Researcher: The target is a DUF4411 family protein from Actinomycetes: MYLLDANIFIQSNRAHYGLDFVPAFWDWLDDSYNAGLLKSIKKVGDEISAGNDDLTTWAANRPYLFATLDSSCGPHLAKLSQWATTHHFTQAAINDFLSVADYQLVAYARAHNMTVVTMEKADPKRKNKIKIPDACVAMGVKWKGPFDMLRDEKASFVLK

The starting design is a 63-residue minibinder: HEYPITQSIPELRVQAAANVARLDEELRRNFPGLSEEKLQEELDMLDSFQREFIDLFAEAAAQ

Folding the sequences together gives this model.
Amino acid sequence: MYLLDANIFIQSNRAHYGLDFVPAFWDWLDDSYNAGLLKSIKKVGDEISAGNDDLTTWAANRPYLFATLDSSCGPHLAKLSQWATTHHFTQAAINDFLSVADYQLVAYARAHNMTVVTMEKADPKRKNKIKIPDACVAMGVKWKGPFDMLRDEKASFVLK
Amino acid sequence: HEYPITQSIPELRVQAAANVARLDEELRRNFPGLSEEKLQEELDMLDSFQREFIDLFAEAAAQ
Repeated sequence: MYLLDANIFIQSNRAHYGLDFVPAFWDWLDDSYNAGLLKSIKKVGDEISAGNDDLTTWAANRPYLFATLDSSCGPHLAKLSQWATTHHFTQAAINDFLSVADYQLVAYARAHNMTVVTMEKADPKRKNKIKIPDACVAMGVKWKGPFDMLRDEKASFVLK
Repeated sequence: HEYPITQSIPELRVQAAANVARLDEELRRNFPGLSEEKLQEELDMLDSFQREFIDLFAEAAAQ
């Protein structure tokens, strides 16, 4: 089961490019969600809901895609926070990480044994930004890129 | 289940380039204080996302 980072759905300034460019990808996401293969979290859904575009409408029709954190996440939120604050990161990087969906996403994936899907690249020496892959490594969470997910799941896209 | 792509590979490449150019214009207009580095990061993210899809589709067509 895959847990999707916000960037997989959209940044608000890129919303309509993704939906218009590859409608088939969004159909695959929807079918895969309905098959129980993937989801995301409520904080990602909240970030999407702050917009007013086609992605906002798409997400509003799929409320169960965005899971609420549960009590099983608590120990993992604490461990991840401790890791962030005791490593080489700047205070600004720590504050940003703890304030965004990334923090909750990695903890949720650990609690529920899910693979995080993100476009971010690992950068273990970077001090001024905590990258999702590096947080995943710290928590023993598997991660991959969205196109690796599509290939691993053998998503069948057919040119007409 | 098969997921149809209604555009050809050349059409997708043209659309992808146009989308990057449109994002460039929108970011410069709406965020004039945006650094060139941050602007390029946003453009690279969209470009990479679109190229990966085109590559995925080209792989499928080659089967």

Where do they meet?

Modeller: A short binder strand pairs with the target strand around Val158. Two binder helices cover a surface that includes target Tyr17, Phe21, Phe25 and Phe147. All the structures and outcomes here are computed predictions, not measurements.

Researcher: The first candidate mutates the binder with Ile5Leu, Arg22His and Phe49Asp. What happens?

Modeller: Ile5 pairs with the target strand, Arg22 touches target Tyr17, and Phe49 rests on target Met119 and Phe147. Predicted binding is reduced, so the start remains the working design. No reliable pose emerges. Putting a charge against nonpolar residues is a plausible cost, but the three effects cannot be separated.

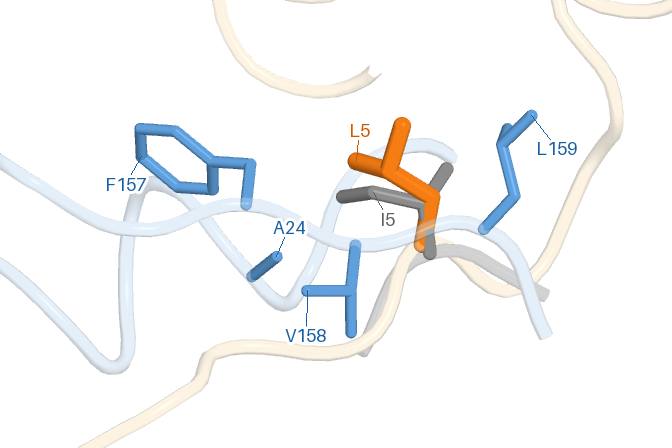
Ile5Leu beside target Phe157, Val158 and Leu159, with the old side chain gray, the new one orange and target residues blue. The close-ups each come from a single predicted structure, whose polar contacts are dashed; the text goes by what most predictions agree on, which may be fewer bonds.

Researcher: What about Gln7Met, Phe57Trp and Glu59Asp together?

Modeller: Gln7 grazes the target near Asp20, Phe57 contacts target Val22 and Phe157, and Glu59 forms a salt bridge with target Arg151. Predicted binding is essentially unchanged, and none is kept. Met7 settles along target Gly18 to Asp20 and Trp57 hydrogen-bonds to the Phe157 backbone, while Asp59 loses the bridge. Gains and losses may cancel.

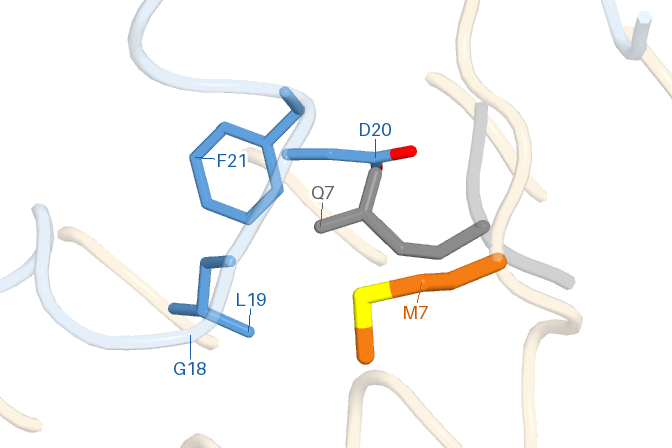
Gln7Met beside target Gly18, Leu19, Asp20 and Phe21.

Researcher: And Phe57Ile alone?

Modeller: From the second helix, the ring meets target Val22 and Phe157. The candidate ranks far higher and becomes the working design. Ile57 lies against target Leu159, and binder Asn19 and Leu46 gain hydrogen bonds to target Ala15 and Gln11. A smaller, branched side chain probably lets both helices seat better.

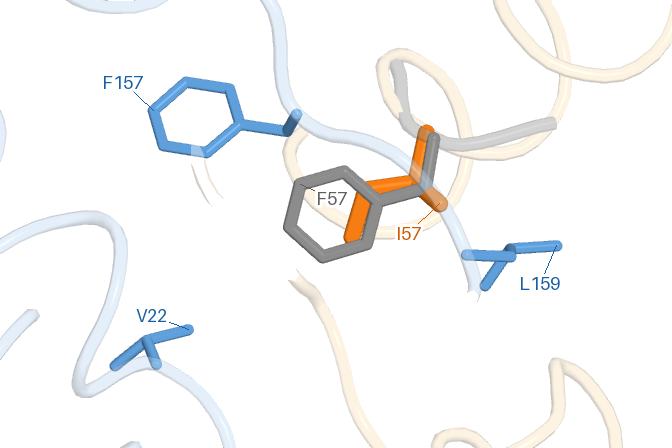
Phe57Ile with target Val22, Phe157 and Leu159.

Researcher: How do Tyr3Ile, Ile9Met and Met45Asn fare?

Modeller: Tyr3 lies against target Trp28 and Phe157 and hydrogen-bonds to Asp31. Ile9 touches target Leu159, and Met45 meets target Asn7, Gln11 and Met119. The modelled interaction gets much weaker, and all three are dropped. The binder has no dependable placement, so lost packing at several points is only a guess.

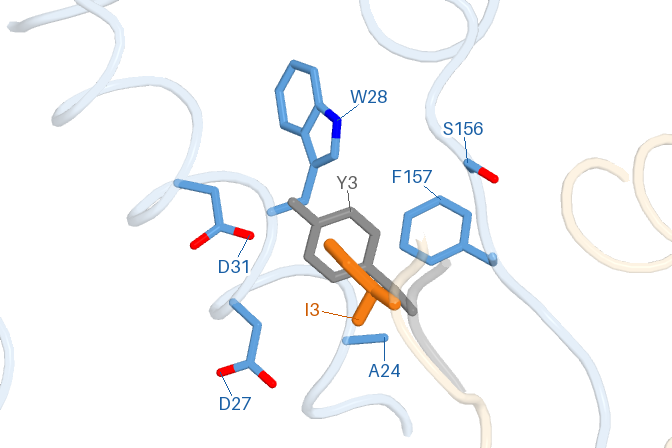
Tyr3Ile near target Asp27, Trp28, Asp31 and Phe157.

Researcher: What does Glu42Trp do in the second helix?

Modeller: Glu42 makes a salt bridge with target Arg14. This candidate ranks lower, so glutamate stays. Tryptophan finds no lasting contact, apparently giving up a charge pair without using its large ring.

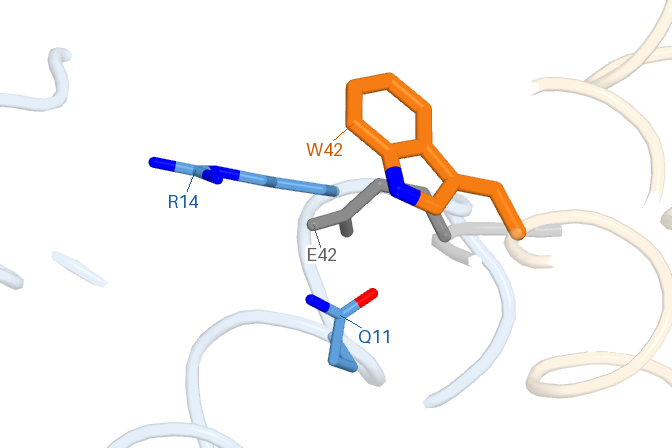
Glu42Trp with target Gln11 and Arg14.

Researcher: Suppose Gln7Met comes by itself.

Modeller: In the working design, this loop glutamine hydrogen-bonds to the backbone of target Asp20. Predicted binding is improved, and the mutation is carried forward. Met7 lies along target Gly18, Leu19 and Asp20, with a backbone hydrogen bond to Asp20, while binder Gln15 gains one to target Tyr17. A closer fit along this stretch likely helps.

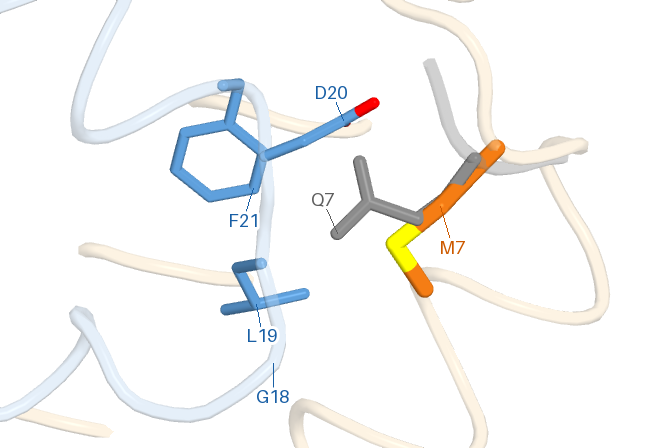
Gln7Met alongside target Gly18 through Phe21.

Researcher: What about a charge reversal, Glu52Lys?

Modeller: Glu52, in the second helix, leans on target Phe147. The ranking is about the same, and glutamate is retained. Lysine touches the same ring, suggesting that this contact depends on the side chain's carbon stem more than its charge.

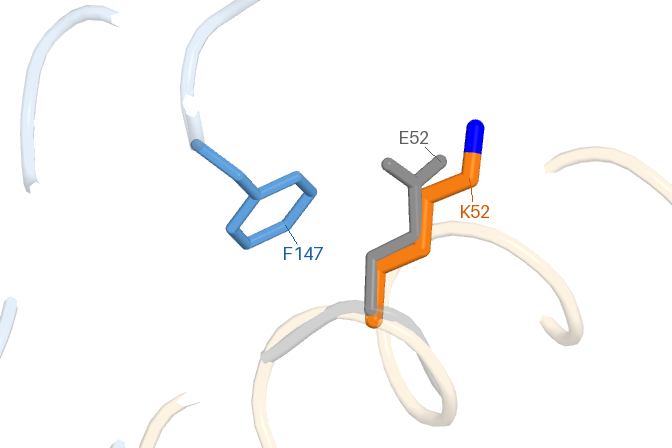
Glu52Lys next to target Phe147.

Researcher: And Glu59Asn, farther along that helix?

Modeller: Glu59 pairs with target Arg151. Predicted binding is effectively unchanged, so the working design stands. Asparagine makes no persistent contact. The salt bridge seems dispensable, perhaps because water competes for both charges.

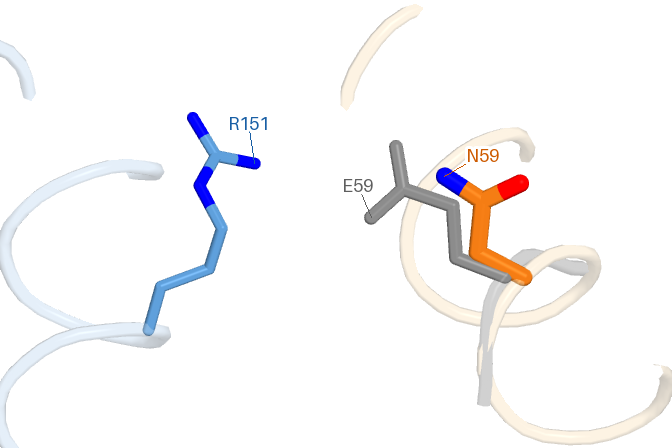
Glu59Asn with target Arg151.

Researcher: How does Ile57Val compare?

Modeller: Ile57 now touches target Phe21 and Leu159. The modelled interaction gets weaker, and isoleucine stays. Valine, one carbon smaller, keeps Leu159 but no longer reaches Phe21. The position appears sensitive to size and shape, with isoleucine fitting better than either phenylalanine or valine.

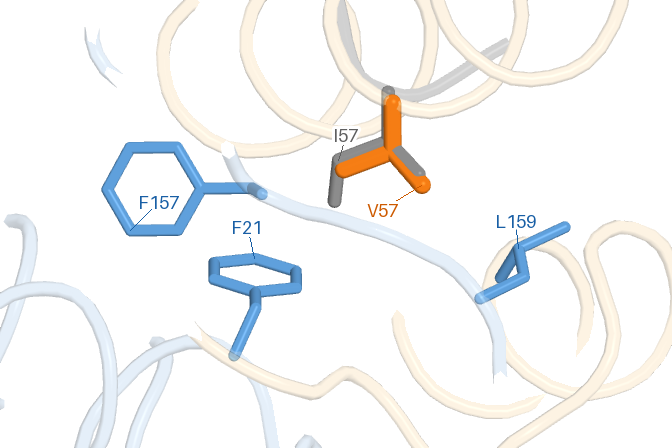
Ile57Val among target Phe21, Phe157 and Leu159.

Researcher: What follows from Leu12Val, Arg22Tyr and Glu59Arg?

Modeller: In the first helix, Leu12 touches target Leu19 and Phe21, and Arg22 meets target Tyr17. Glu59 still pairs with target Arg151. Predicted binding is greatly reduced, and the set is discarded. Val12 keeps both partners, Tyr22 loses steady contact, and Arg59 puts a positive charge near Arg151. Repulsion could cost more than simply removing the bridge, though no mutation is isolated here.

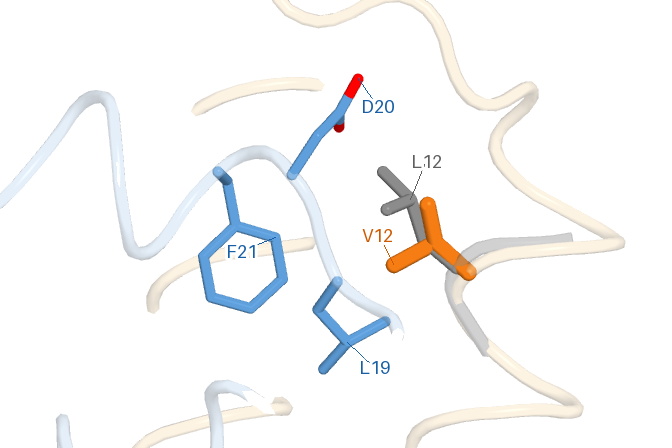
Leu12Val near target Leu19, Asp20 and Phe21.

Researcher: What about Tyr3Asn in the binder strand?

Modeller: Tyr3 contacts target Asp27, Trp28, Asp31 and Phe157, while its backbone pairs with target Ser156 and Val158. The candidate ranks lower and is set aside. Asn3 instead meets target Pro23 and Ala24 and hydrogen-bonds to Asp27, without the backbone pairing. The aromatic ring probably helps hold the strand in position.

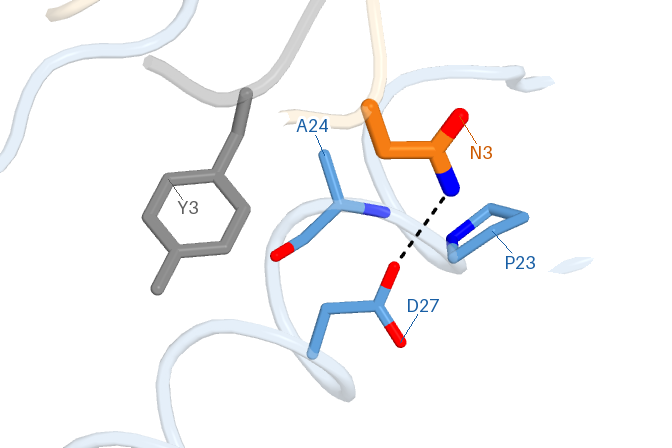
Tyr3Asn near target Pro23, Ala24 and Asp27, with the old binder overlaid on the new pose.

Researcher: Take His1Arg, Met7Gln and Leu12Gln together.

Modeller: His1 only brushes target Asp31 and Ser156, Met7 follows target Gly18 to Asp20, and Leu12 touches target Leu19 and Phe21. The modelled interaction gets stronger, and all three enter the working design. Arg1 forms a salt bridge with Asp31, Gln7 hydrogen-bonds to the Gly18 and Asp20 backbones, and Gln12 retains Leu19. The added polar contacts may explain the gain, but it belongs to the combination and does not show that glutamine alone beats methionine.

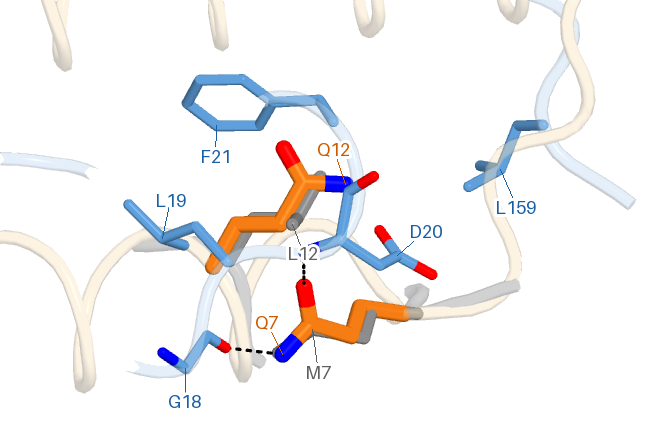
Met7Gln and Leu12Gln with target Gly18 through Phe21 and Leu159.

Researcher: What is the effect of Phe53Asp?

Modeller: Phe53 projects from the second helix into target Phe21, Phe25, Phe147, Leu150 and Phe157. This candidate ranks far lower, so phenylalanine remains. Aspartate touches only Phe147. It likely leaves the hydrophobic pocket unfilled and brings a charge where there is little to stabilize it.

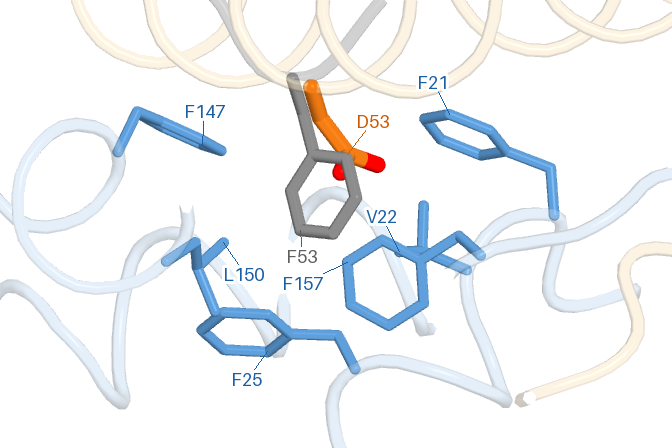
Phe53Asp among target Phe21, Phe25, Phe147, Leu150 and Phe157.

Researcher: And Glu2Asn, just before the binder strand?

Modeller: Glu2 rests against target Val158. Predicted binding is about unchanged, and the mutation is not adopted. Asparagine keeps that contact and adds a hydrogen bond to target Ser156, which may merely replace one with water.

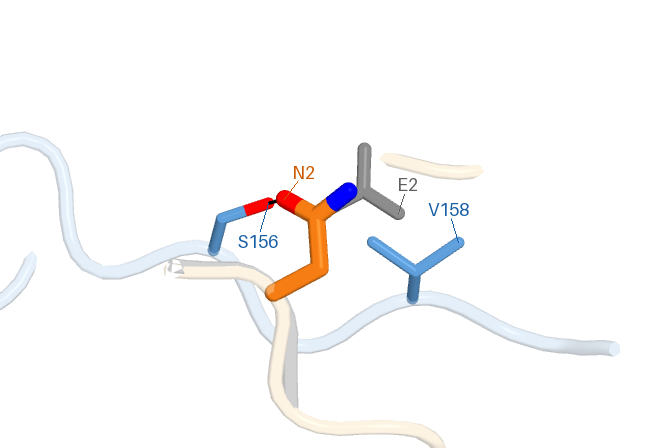
Glu2Asn beside target Ser156 and Val158.

Researcher: How about Glu2Arg?

Modeller: Starting again from glutamate against target Val158, the ranking hardly moves, and Glu2 stays. Arginine makes the same contact. With negative, neutral and positive residues performing alike, charge seems unimportant here.

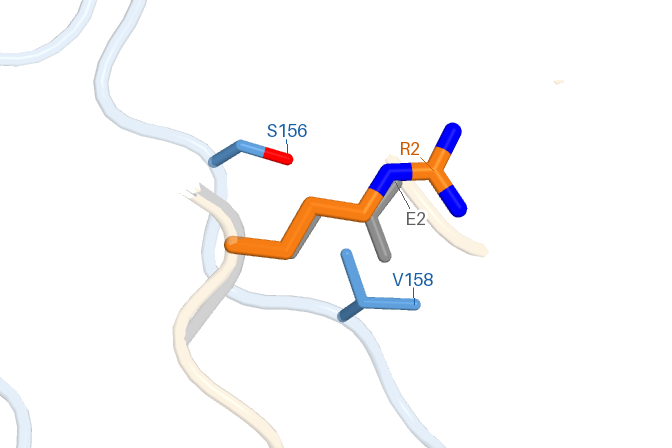
Glu2Arg beside target Ser156 and Val158.

Researcher: What happens with Leu56Glu?

Modeller: Leu56 sits a helical turn beyond binder Phe53, against target Leu150 and Arg151. Predicted binding is sharply reduced, so leucine is kept. Glutamate gains a salt bridge with Arg151 and touches target Phe147, but leaves Leu150. The bridge probably cannot repay the cost of drawing a charge out of water at the rim of a hydrophobic pocket.

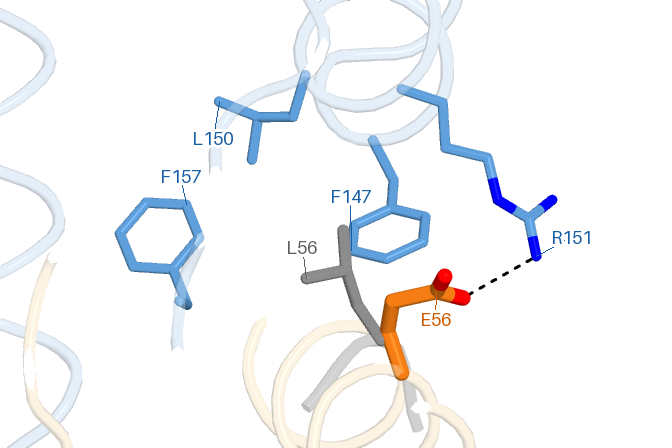
Leu56Glu with target Phe147, Leu150, Arg151 and Phe157.

Researcher: What about Arg1Gln at the binder's amino terminus?

Modeller: Arg1 pairs with target Asp31. The modelled interaction is about as strong as before, and arginine remains. Glutamine hydrogen-bonds to the same aspartate, so a neutral polar partner appears sufficient.

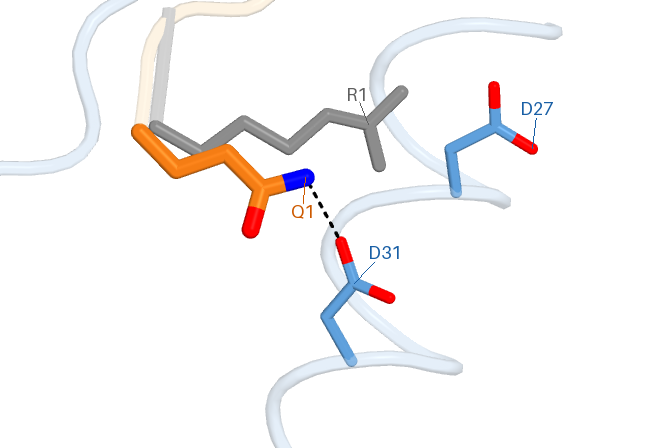
Arg1Gln near target Asp27 and Asp31.

Researcher: And Ser48Thr in the second helix?

Modeller: Ser48 makes only glancing contact with target Met119. The candidate ranks about level and is not carried forward. Threonine rests more fully on Met119, but one extra methyl group presumably buries too little surface to matter.

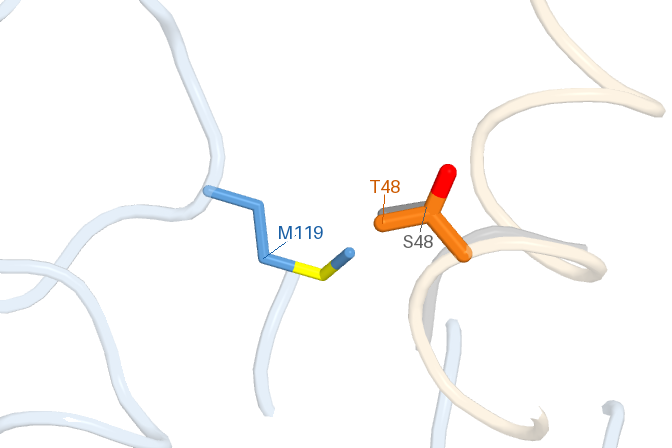
Ser48Thr next to target Met119.

Researcher: How does Leu46His fare?

Modeller: Leu46, in the same helix, lies against target Arg14 and Ala15, and its backbone hydrogen-bonds to target Gln11. The modelled interaction gets weaker, so leucine stays. Histidine retains only Arg14, and contacts shift as far away as the binder strand. A flat, more polar ring may disturb how the helix sits.

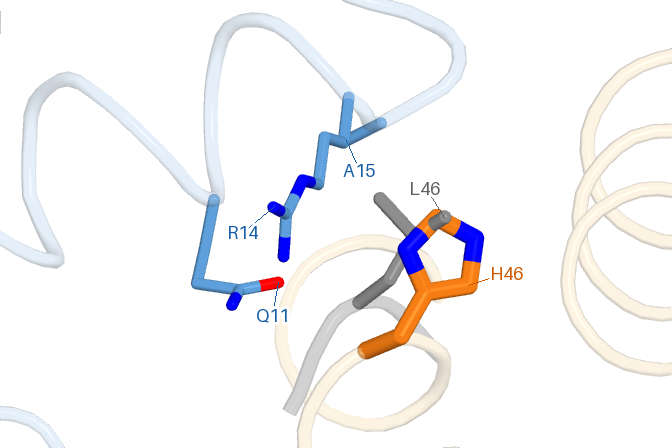
Leu46His with target Gln11, Arg14 and Ala15.

Researcher: Which design ranks highest overall?

Modeller: The one carrying His1Arg, Leu12Gln and Phe57Ile, with position 7 back at glutamine. It ranks far higher than the start, and its interface is predicted with confidence: REYPITQSIPEQRVQAAANVARLDEELRRNFPGLSEEKLQEELDMLDSFQREFIDLIAEAAAQ

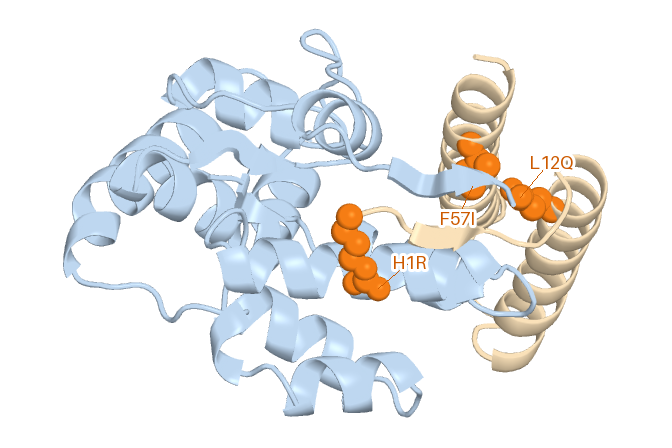
The whole final complex, with the target pale blue, the binder pale orange and side chains that differ from the start as orange spheres.

Researcher: So what does this target want from a binder?

Modeller: The predictions favor a well-fitted hydrophobic face on the binder's second helix. That means Phe53 in the target's aromatic pocket, Leu56 at its rim, Leu46 against target Ala15, and isoleucine at 57 reaching both target Phe21 and Leu159. Binder Phe49 also packs broadly, though its contribution is not isolated.

They also favor a paired strand with tyrosine at binder position 3, glutamate at 42 opposite target Arg14, and close contact between binder position 7 and target Gly18 to Asp20, using methionine or glutamine depending on context. Binder positions 1, 2, 48 and 52 tolerate the alternatives described, and 59 can give up its salt bridge.

The changes to avoid are acidic residues at binder positions 53 and 56, smaller side chains at 3 and 57, histidine at 46, and possibly a positive charge beside target Arg151. In these predictions, an added polar contact is no assurance of a gain, especially where it replaces hydrophobic packing.